The target is a gamma-glutamylcyclotransferase family protein from Shouchella.

Target sequence: MQGRNKHRLFVYGTLRKGGTNDHYLQQSELVEDTCWIIGEMHNTPFGYPIVRFRGQEKIRGELYAVTSEELIRIDELEGYNPEGKSENEYERVECTVYTDESETNAYTYIAGIGFANINEPIVGGDWLGFLAGKKTER

Starting minibinder sequence: QTEEEIVREVAEVMAKVIPESPLTMTFDELVEKWKKESPEFKELYERHPKLIKKVFNRHLLKNGLPPQ

In silico complex, binder last:
């Protein structure tokens, strides 16, 4: 029985195309170039964003199909251990991902419980746009 | 003090010291620097050195650098 153990993964931060960690998805299938989830995005002093399922803002991201092996590598990057509790920097959860024409279920990473309080809001929910705005200030 | 409270405390202290951390310094060098500059860090490092290193290594990894 040939497995199709592909998982849908929504990414909104450093894993996005053009982000510092986009090489983790270099061999993965891009399902949606432009899509969003509903929530609240925050900057962190650590150089990457977090998301919470609070509020009603669109969080801009991308949807990928990843293998289980790829997902394990991304779990390591995100500091998610399925047996971990308070020490996880992110938690991998299921969410609804939207496009103009569709909804689908996927994984994403949200702030771990101990890491949720060290943030500044990113209004508009677009991490790479936020970074570009900082670089091009006049 | 619960595990969640410890993690939150470590994350908050590391958020204060990491932004001023030169990329050219090792973790051991940074620990000595942070101990001198922050009594709060010094006290926390005595209690939770492994968690502090874990948070620092995640910071490196998420910024495209190898862990130490």
């Amino acid at each position: 029985m040939q497995g199709r153990n592909k998982h849908r993964l929504f990414v909104y931060g450093t894993l996005r195309k053009g982000g510092t960690n986009d090489h983790y998805l270099q061999q993965s299938e891009l399902v949606e170039d432009t899509c969003w989830i509903i929530g609240e995005m925050h900057n962190t002093p650590f150089g990457y964003p977090i998301v919470r399922f609070r509020g009603q803002e669109k969080i801009r991201g991308e949807l990928y199909a990843v293998t289980s092996e790829e997902l394990i590598r991304i779990d390591e990057l995100e500091g998610y251990n399925p047996e971990g509790k308070s020490e996880n920097e992110y938690e991998r959860v299921e969410c609804t991902v939207y496009t103009d024409e569709s909804e689908t279920n996927a994984y994403t990473y949200i702030a771990g419980i101990g890491f949720a309080n060290i943030n500044e809001p990113i209004v508009g929910g677009d991490w790479l746009g936020f970074l570009a705005g900082k670089k091009t200030e006049r | 003090q619960t595990e969640e409270e410890i993690v939150r405390e470590v994350a908050e202290v590391m958020a204060k010291v990491i932004p001023e951390s030169p990329l050219t310094m090792t973790f051991d060098e940074l620990v000595e620097k942070w101990k001198k500059e922050s009594p709060e860090f010094k006290e926390l490092y005595e209690r939770h050195p492994k968690l502090i290193k874990k948070v620092f290594n995640r910071h490196l990894l998420k910024n495209g650098l190898p862990p130490q």

Nothing here rests on a binding experiment: every structure and every outcome is a prediction.

L61Y, made on the starting design, sends computed binding sharply down. Leu61, on binder helix 4, only grazes the target's Asn21 and Leu77, and with tyrosine there the model cannot place the binder reliably. The large ring may not fit, but there are no new contacts to confirm this.

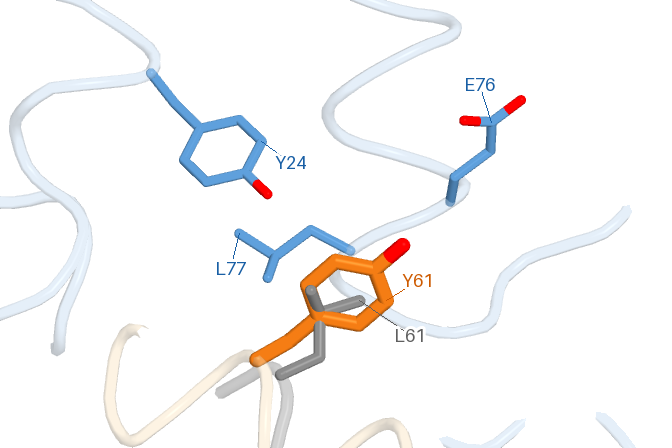
L61Y, with the old side chain in gray, the new one in orange and target Tyr24, Glu76 and Leu77 in blue. Here and below, any dashes link polar atoms that lie close in one sampled model; the text counts only contacts that most of the models share.

E4I, on binder helix 1, leaves predicted binding about where it was. Glutamate and isoleucine both rest against target Ile113, so a more hydrophobic partner seems to add little there. The backbone of binder Leu61 gains a hydrogen bond to target Asn21 without evident benefit, and the starting design remains the parent.

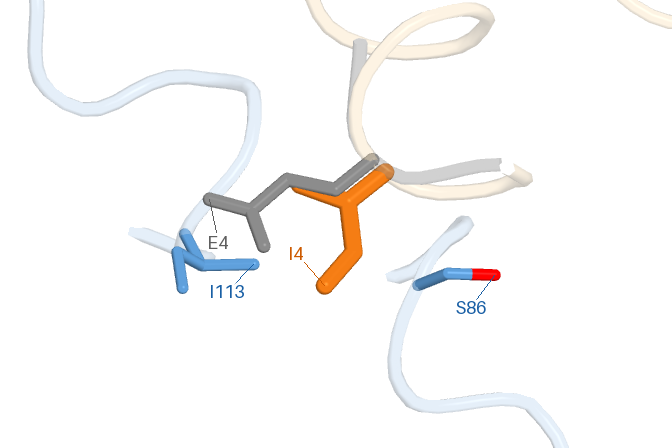
E4I beside target Ser86 and Ile113.

P19I is predicted to diminish binding severely. Binder Pro19, in helix 1, lies against target Pro45, whereas the isoleucine variant has no dependable bound arrangement. Proline restricts the backbone and offers a compact ring, and either property could be what this position needs.

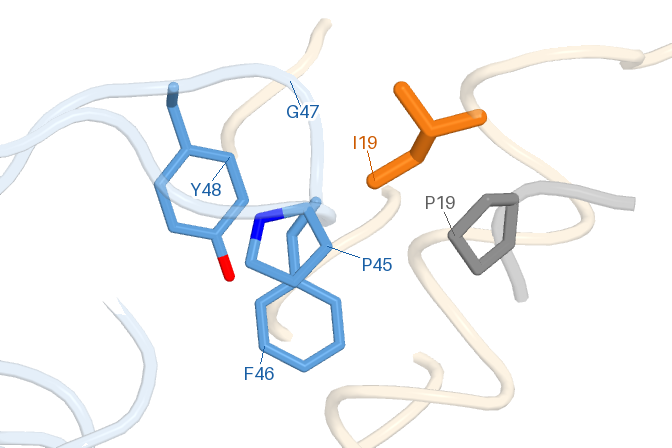
P19I laid onto the parent's pose, with target Pro45, Phe46, Gly47 and Tyr48.

With A11Y, the modelled interface improves greatly. Ala11, on binder helix 1, reaches only target Phe115. Tyrosine keeps that contact, adds the target's Phe46, Glu89 and Gly114, and hydrogen bonds to Glu89. The gain probably comes from a ring that fills the space between these loops and carries a hydroxyl suited to the carboxylate. Nearby, binder Val7 shifts from target Phe115 to Ile113 and binder Arg8 meets target Ile113 and Ala116, while binder Asn63 loses its hydrogen bond to the backbone of target Phe46. This variant becomes the parent.

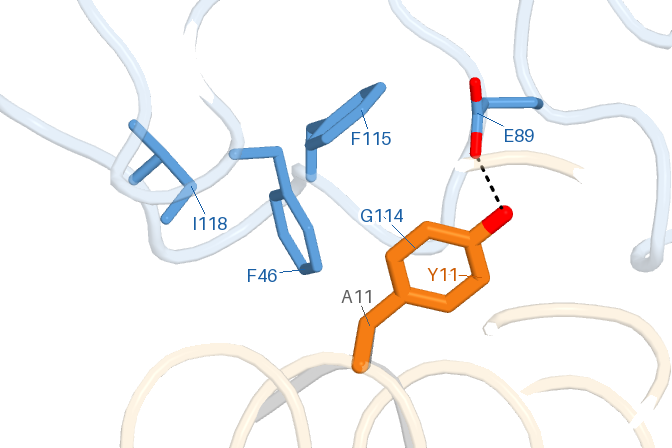
A11Y among target Phe46, Glu89, Gly114, Phe115 and Ile118.

L61H performs much like its parent in silico and is not kept. Histidine retains leucine's contact with target Leu77 and adds a hydrogen bond to target Tyr24. Meanwhile binder Arg58 exchanges hydrogen bonds to the target backbone at Glu76 and Leu77 for one at Glu87, and stops touching Gly79. The gains and losses may cancel.

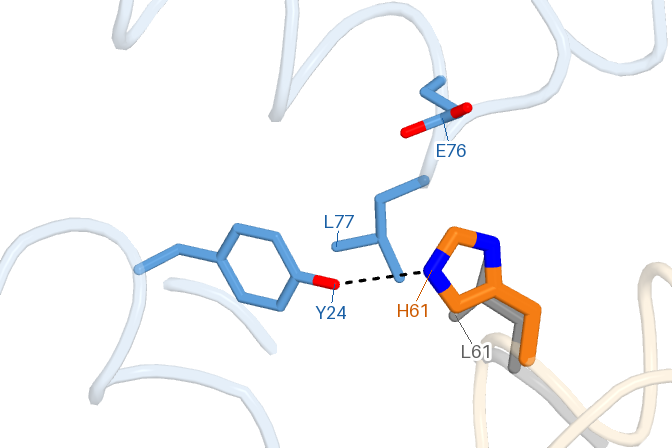
L61H with target Tyr24, Glu76 and Leu77.

K54L, on binder helix 4, is predicted to boost binding. Lysine forms a salt bridge with target Glu87, while leucine has no consistent partner on the target, so the position's own contacts do not explain the gain. The effect may be indirect, since binder Arg58 moves its hydrogen bonds from the target backbone at Glu76 and Leu77 to Gly79 and Glu87. The parent now carries A11Y/K54L.

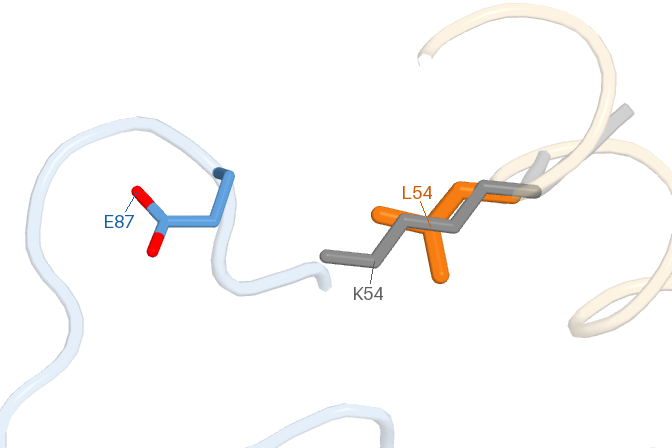
K54L near target Glu87.

Computed binding holds steady with A15G. Ala15, on binder helix 1, sits against target Pro45 and Phe46, which glycine hardly reaches. The methyl group appears to contribute little, but removing it brings no advantage, so alanine stays.

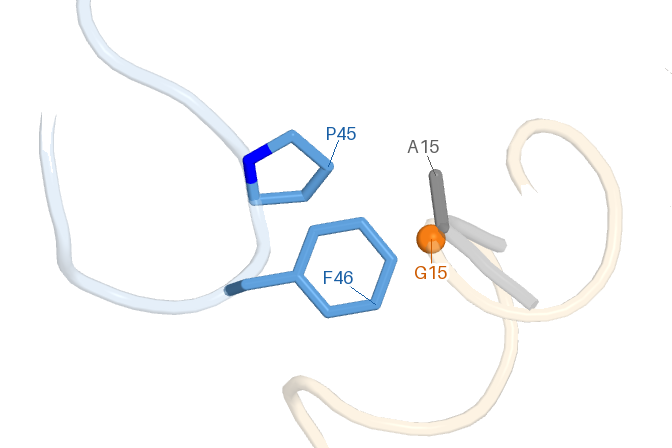
A15G opposite target Pro45 and Phe46.

Y11H underperforms the parent in silico by a wide margin. Histidine still hydrogen bonds to target Glu89 and touches Glu89, Gly114 and Phe115, but it no longer reaches target Phe46. Binder Arg58 loses its hydrogen bond to target Gly79 and gains a salt bridge with Glu89, and binder His59 gains a hydrogen bond to the backbone of target Phe46. The new polar contacts do not compensate, which suggests that tyrosine's value depends on its larger, more hydrophobic ring extending to Phe46.

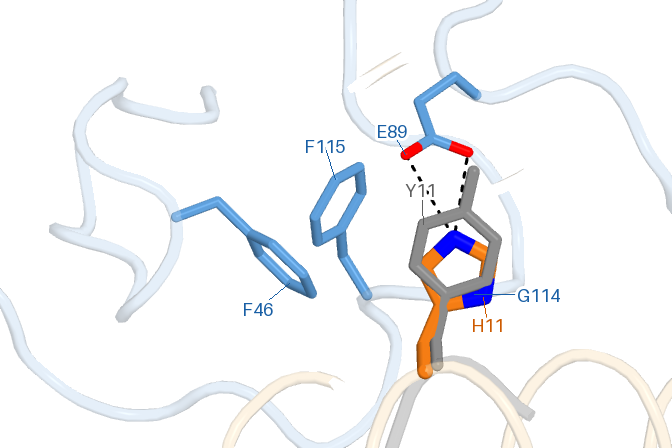
Y11H surrounded by target Phe46, Glu89, Gly114 and Phe115.

R8I is about as likely to bind as the parent, by the model. Both side chains lie along target Ile113 and Ala116, so this helix 1 contact probably needs only a hydrocarbon surface. Binder Glu12 also settles against target Asn117, and binder His59 hydrogen bonds to the backbone of target Phe46, to no clear effect. Arginine is retained.

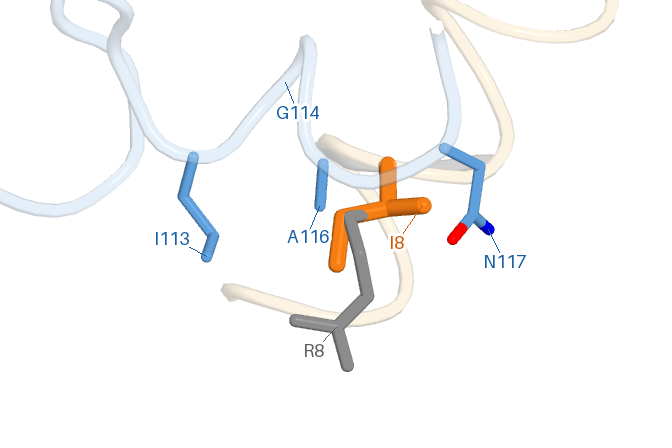
R8I alongside target Ile113, Gly114, Ala116 and Asn117.

E12T, also on helix 1, makes no appreciable difference to computed binding and is set aside. Threonine hydrogen bonds to target Asn117 just as glutamate does, implying that neither the charge nor the longer side chain is required.

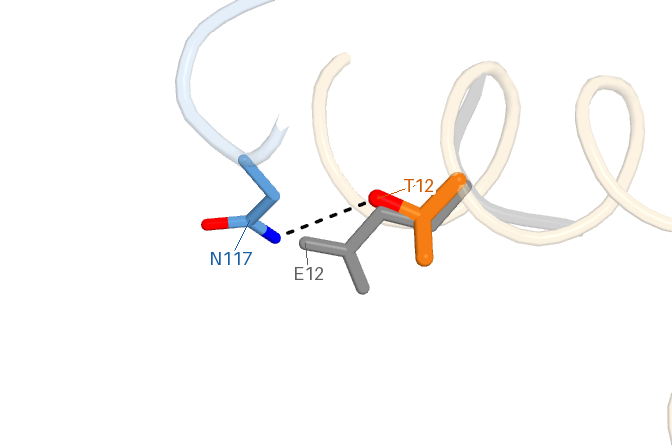
E12T next to target Asn117.

Under E3Y, the modelled interface neither improves nor deteriorates. Glu3, at the start of binder helix 1, sits near the similarly charged target Glu87. Tyrosine removes that pairing and leans on target Ser86 and Glu87. Binder Val7 regains contact with target Glu87 as binder Glu4 loses target Ile113. Any repulsion may be too mild to matter, and the parent is unchanged.

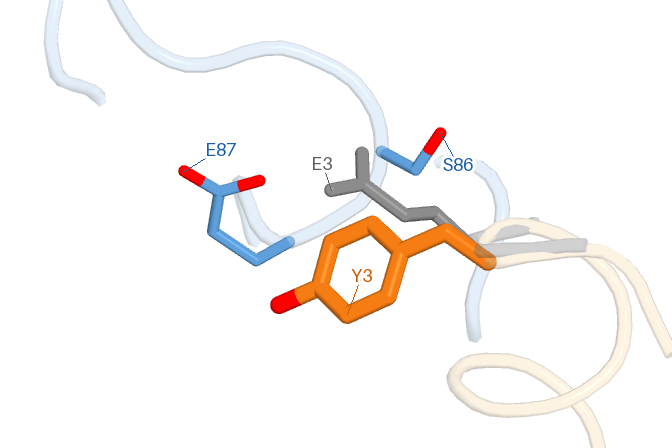
E3Y by target Ser86 and Glu87.

Y11N makes the design far less likely to bind, by the model. Where tyrosine spans the target's Phe46, Glu89, Gly114 and Phe115, asparagine yields no trustworthy model of the complex. As with histidine, the likely lesson is that a smaller polar side chain cannot replace the tyrosine ring, even if it can form hydrogen bonds.

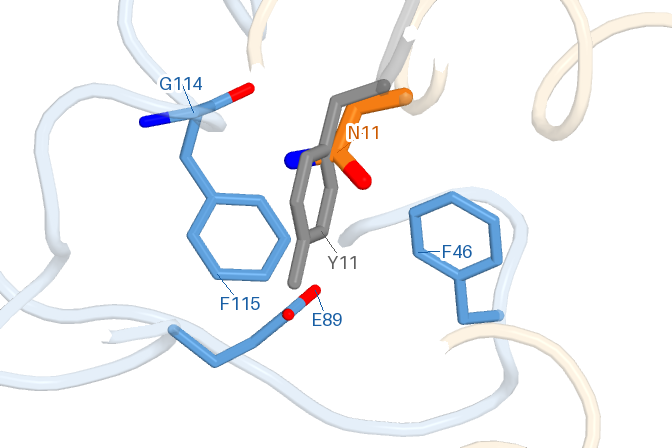
Y11N with target Phe46, Glu89, Gly114 and Phe115.

L61A matches the parent in silico and is not carried forward. In this parent leucine touches target Glu76 and Leu77, while alanine only brushes target Asn21 and Leu77. Binder Arg58 lets go of target Gly79, and binder His59 picks up a hydrogen bond to the backbone of target Phe46. With leucine, histidine and alanine all tolerated, position 61 seems to contribute little, although the tyrosine result on the starting design suggests an upper limit on size.

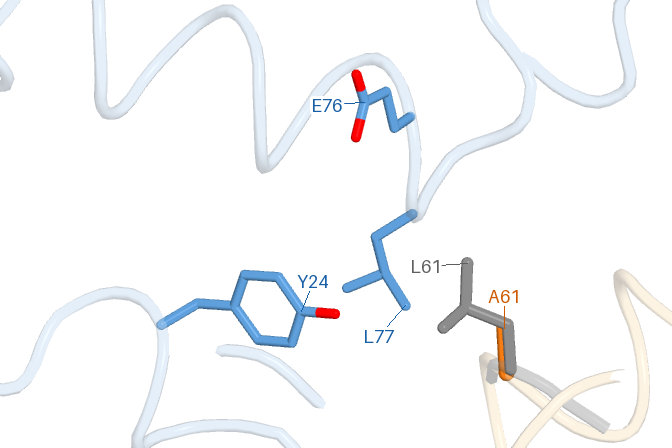
L61A facing target Tyr24, Glu76 and Leu77.

Computed binding goes up with H59V. In the parent, His59 on binder helix 4 contacts only target Phe46, whereas valine nestles against both Phe46 and Tyr48. A compact hydrophobic side chain plausibly suits this aromatic pair better than a polar ring does. Binder Lys62 also gains packing against target Glu78, and binder Asn63 recovers its hydrogen bond to the backbone of target Phe46, though binder Arg58 loses its packing against target Gly79. The substitution joins the parent.

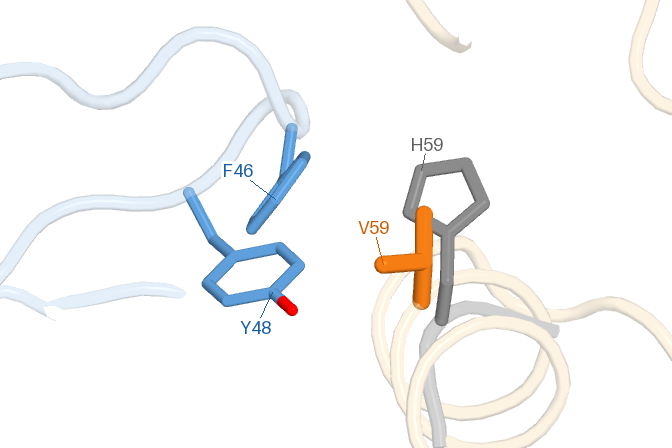
H59V beside target Phe46 and Tyr48.

L51K has no clear effect on predicted binding, so leucine stays. At this helix 4 position, leucine touches target Glu87 and lysine forms a salt bridge with it, while binder Glu3 ends up close to the same negative charge. Taken with K54L, this suggests that pairing a lysine with Glu87 earns little, perhaps because water competes for that loop residue.

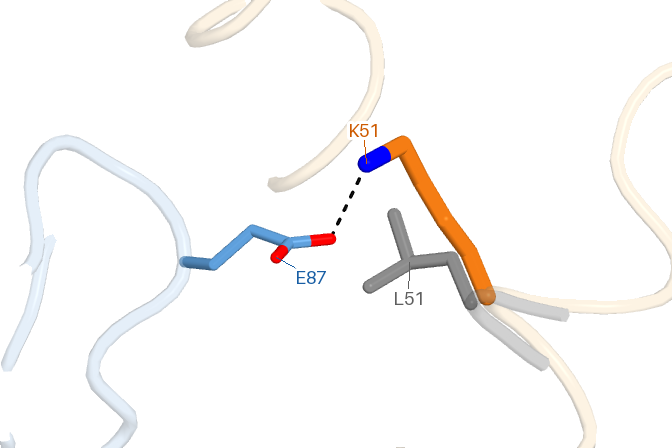
L51K with target Glu87.

E3P leaves computed binding essentially level and is not adopted. Both glutamate and proline merely skim target Ser86, which binder Glu4 now contacts. Proline is often tolerated in the first turn of a helix, and the neutral results for both proline and tyrosine point to a permissive position.

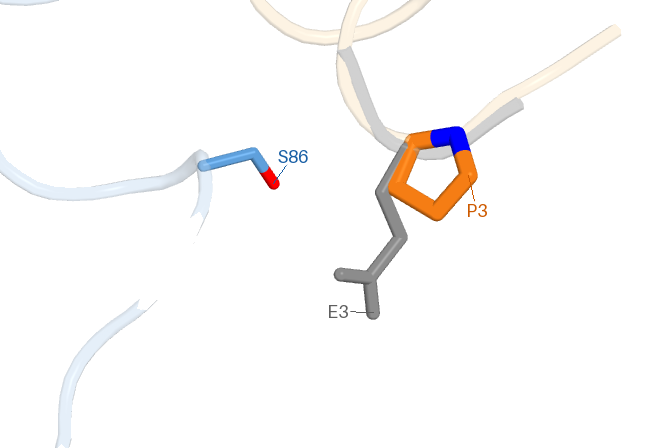
E3P near target Ser86.

The best design overall is A11Y/K54L/H59V, which far outperforms the starting design in silico and has a confidently modelled interface.

Its sequence: QTEEEIVREVYEVMAKVIPESPLTMTFDELVEKWKKESPEFKELYERHPKLIKLVFNRVLLKNGLPPQ

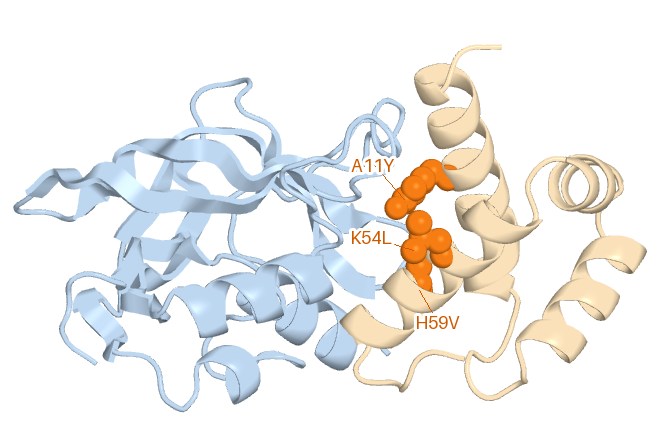
The whole final complex, with the target in pale blue, the binder in pale orange and the A11Y/K54L/H59V side chains as orange spheres.

The predictions favor a binder that engages target Phe46 and the residues around it from two helices. On helix 1, the clearest preference is for tyrosine at position 11, bridging target Phe46 and Phe115 while hydrogen bonding to Glu89. Binder Pro19 is worth keeping against target Pro45, though only isoleucine was tried in its place. On helix 4, the model prefers valine to histidine at position 59, against target Phe46 and Tyr48, and leucine to lysine at position 54, for reasons that may be indirect.

Several other binder residues make modelled contacts but were never varied, so their importance is untested. Met14 and Ile18 add hydrophobic contact with target Phe46, and Val7 lies against target Ser86, Glu87 and Ile113. Binder Arg58 and Asn63 hydrogen bond to the target backbone, and binder Lys62 forms a salt bridge with target Glu78.

Binder positions 3, 4, 8, 12, 15 and 51 accept the substitutions tried with little predicted change, and an extra hydrogen bond or salt bridge does not reliably raise computed binding. The predictions argue against alanine, histidine or asparagine at position 11, isoleucine at position 19 and tyrosine at position 61.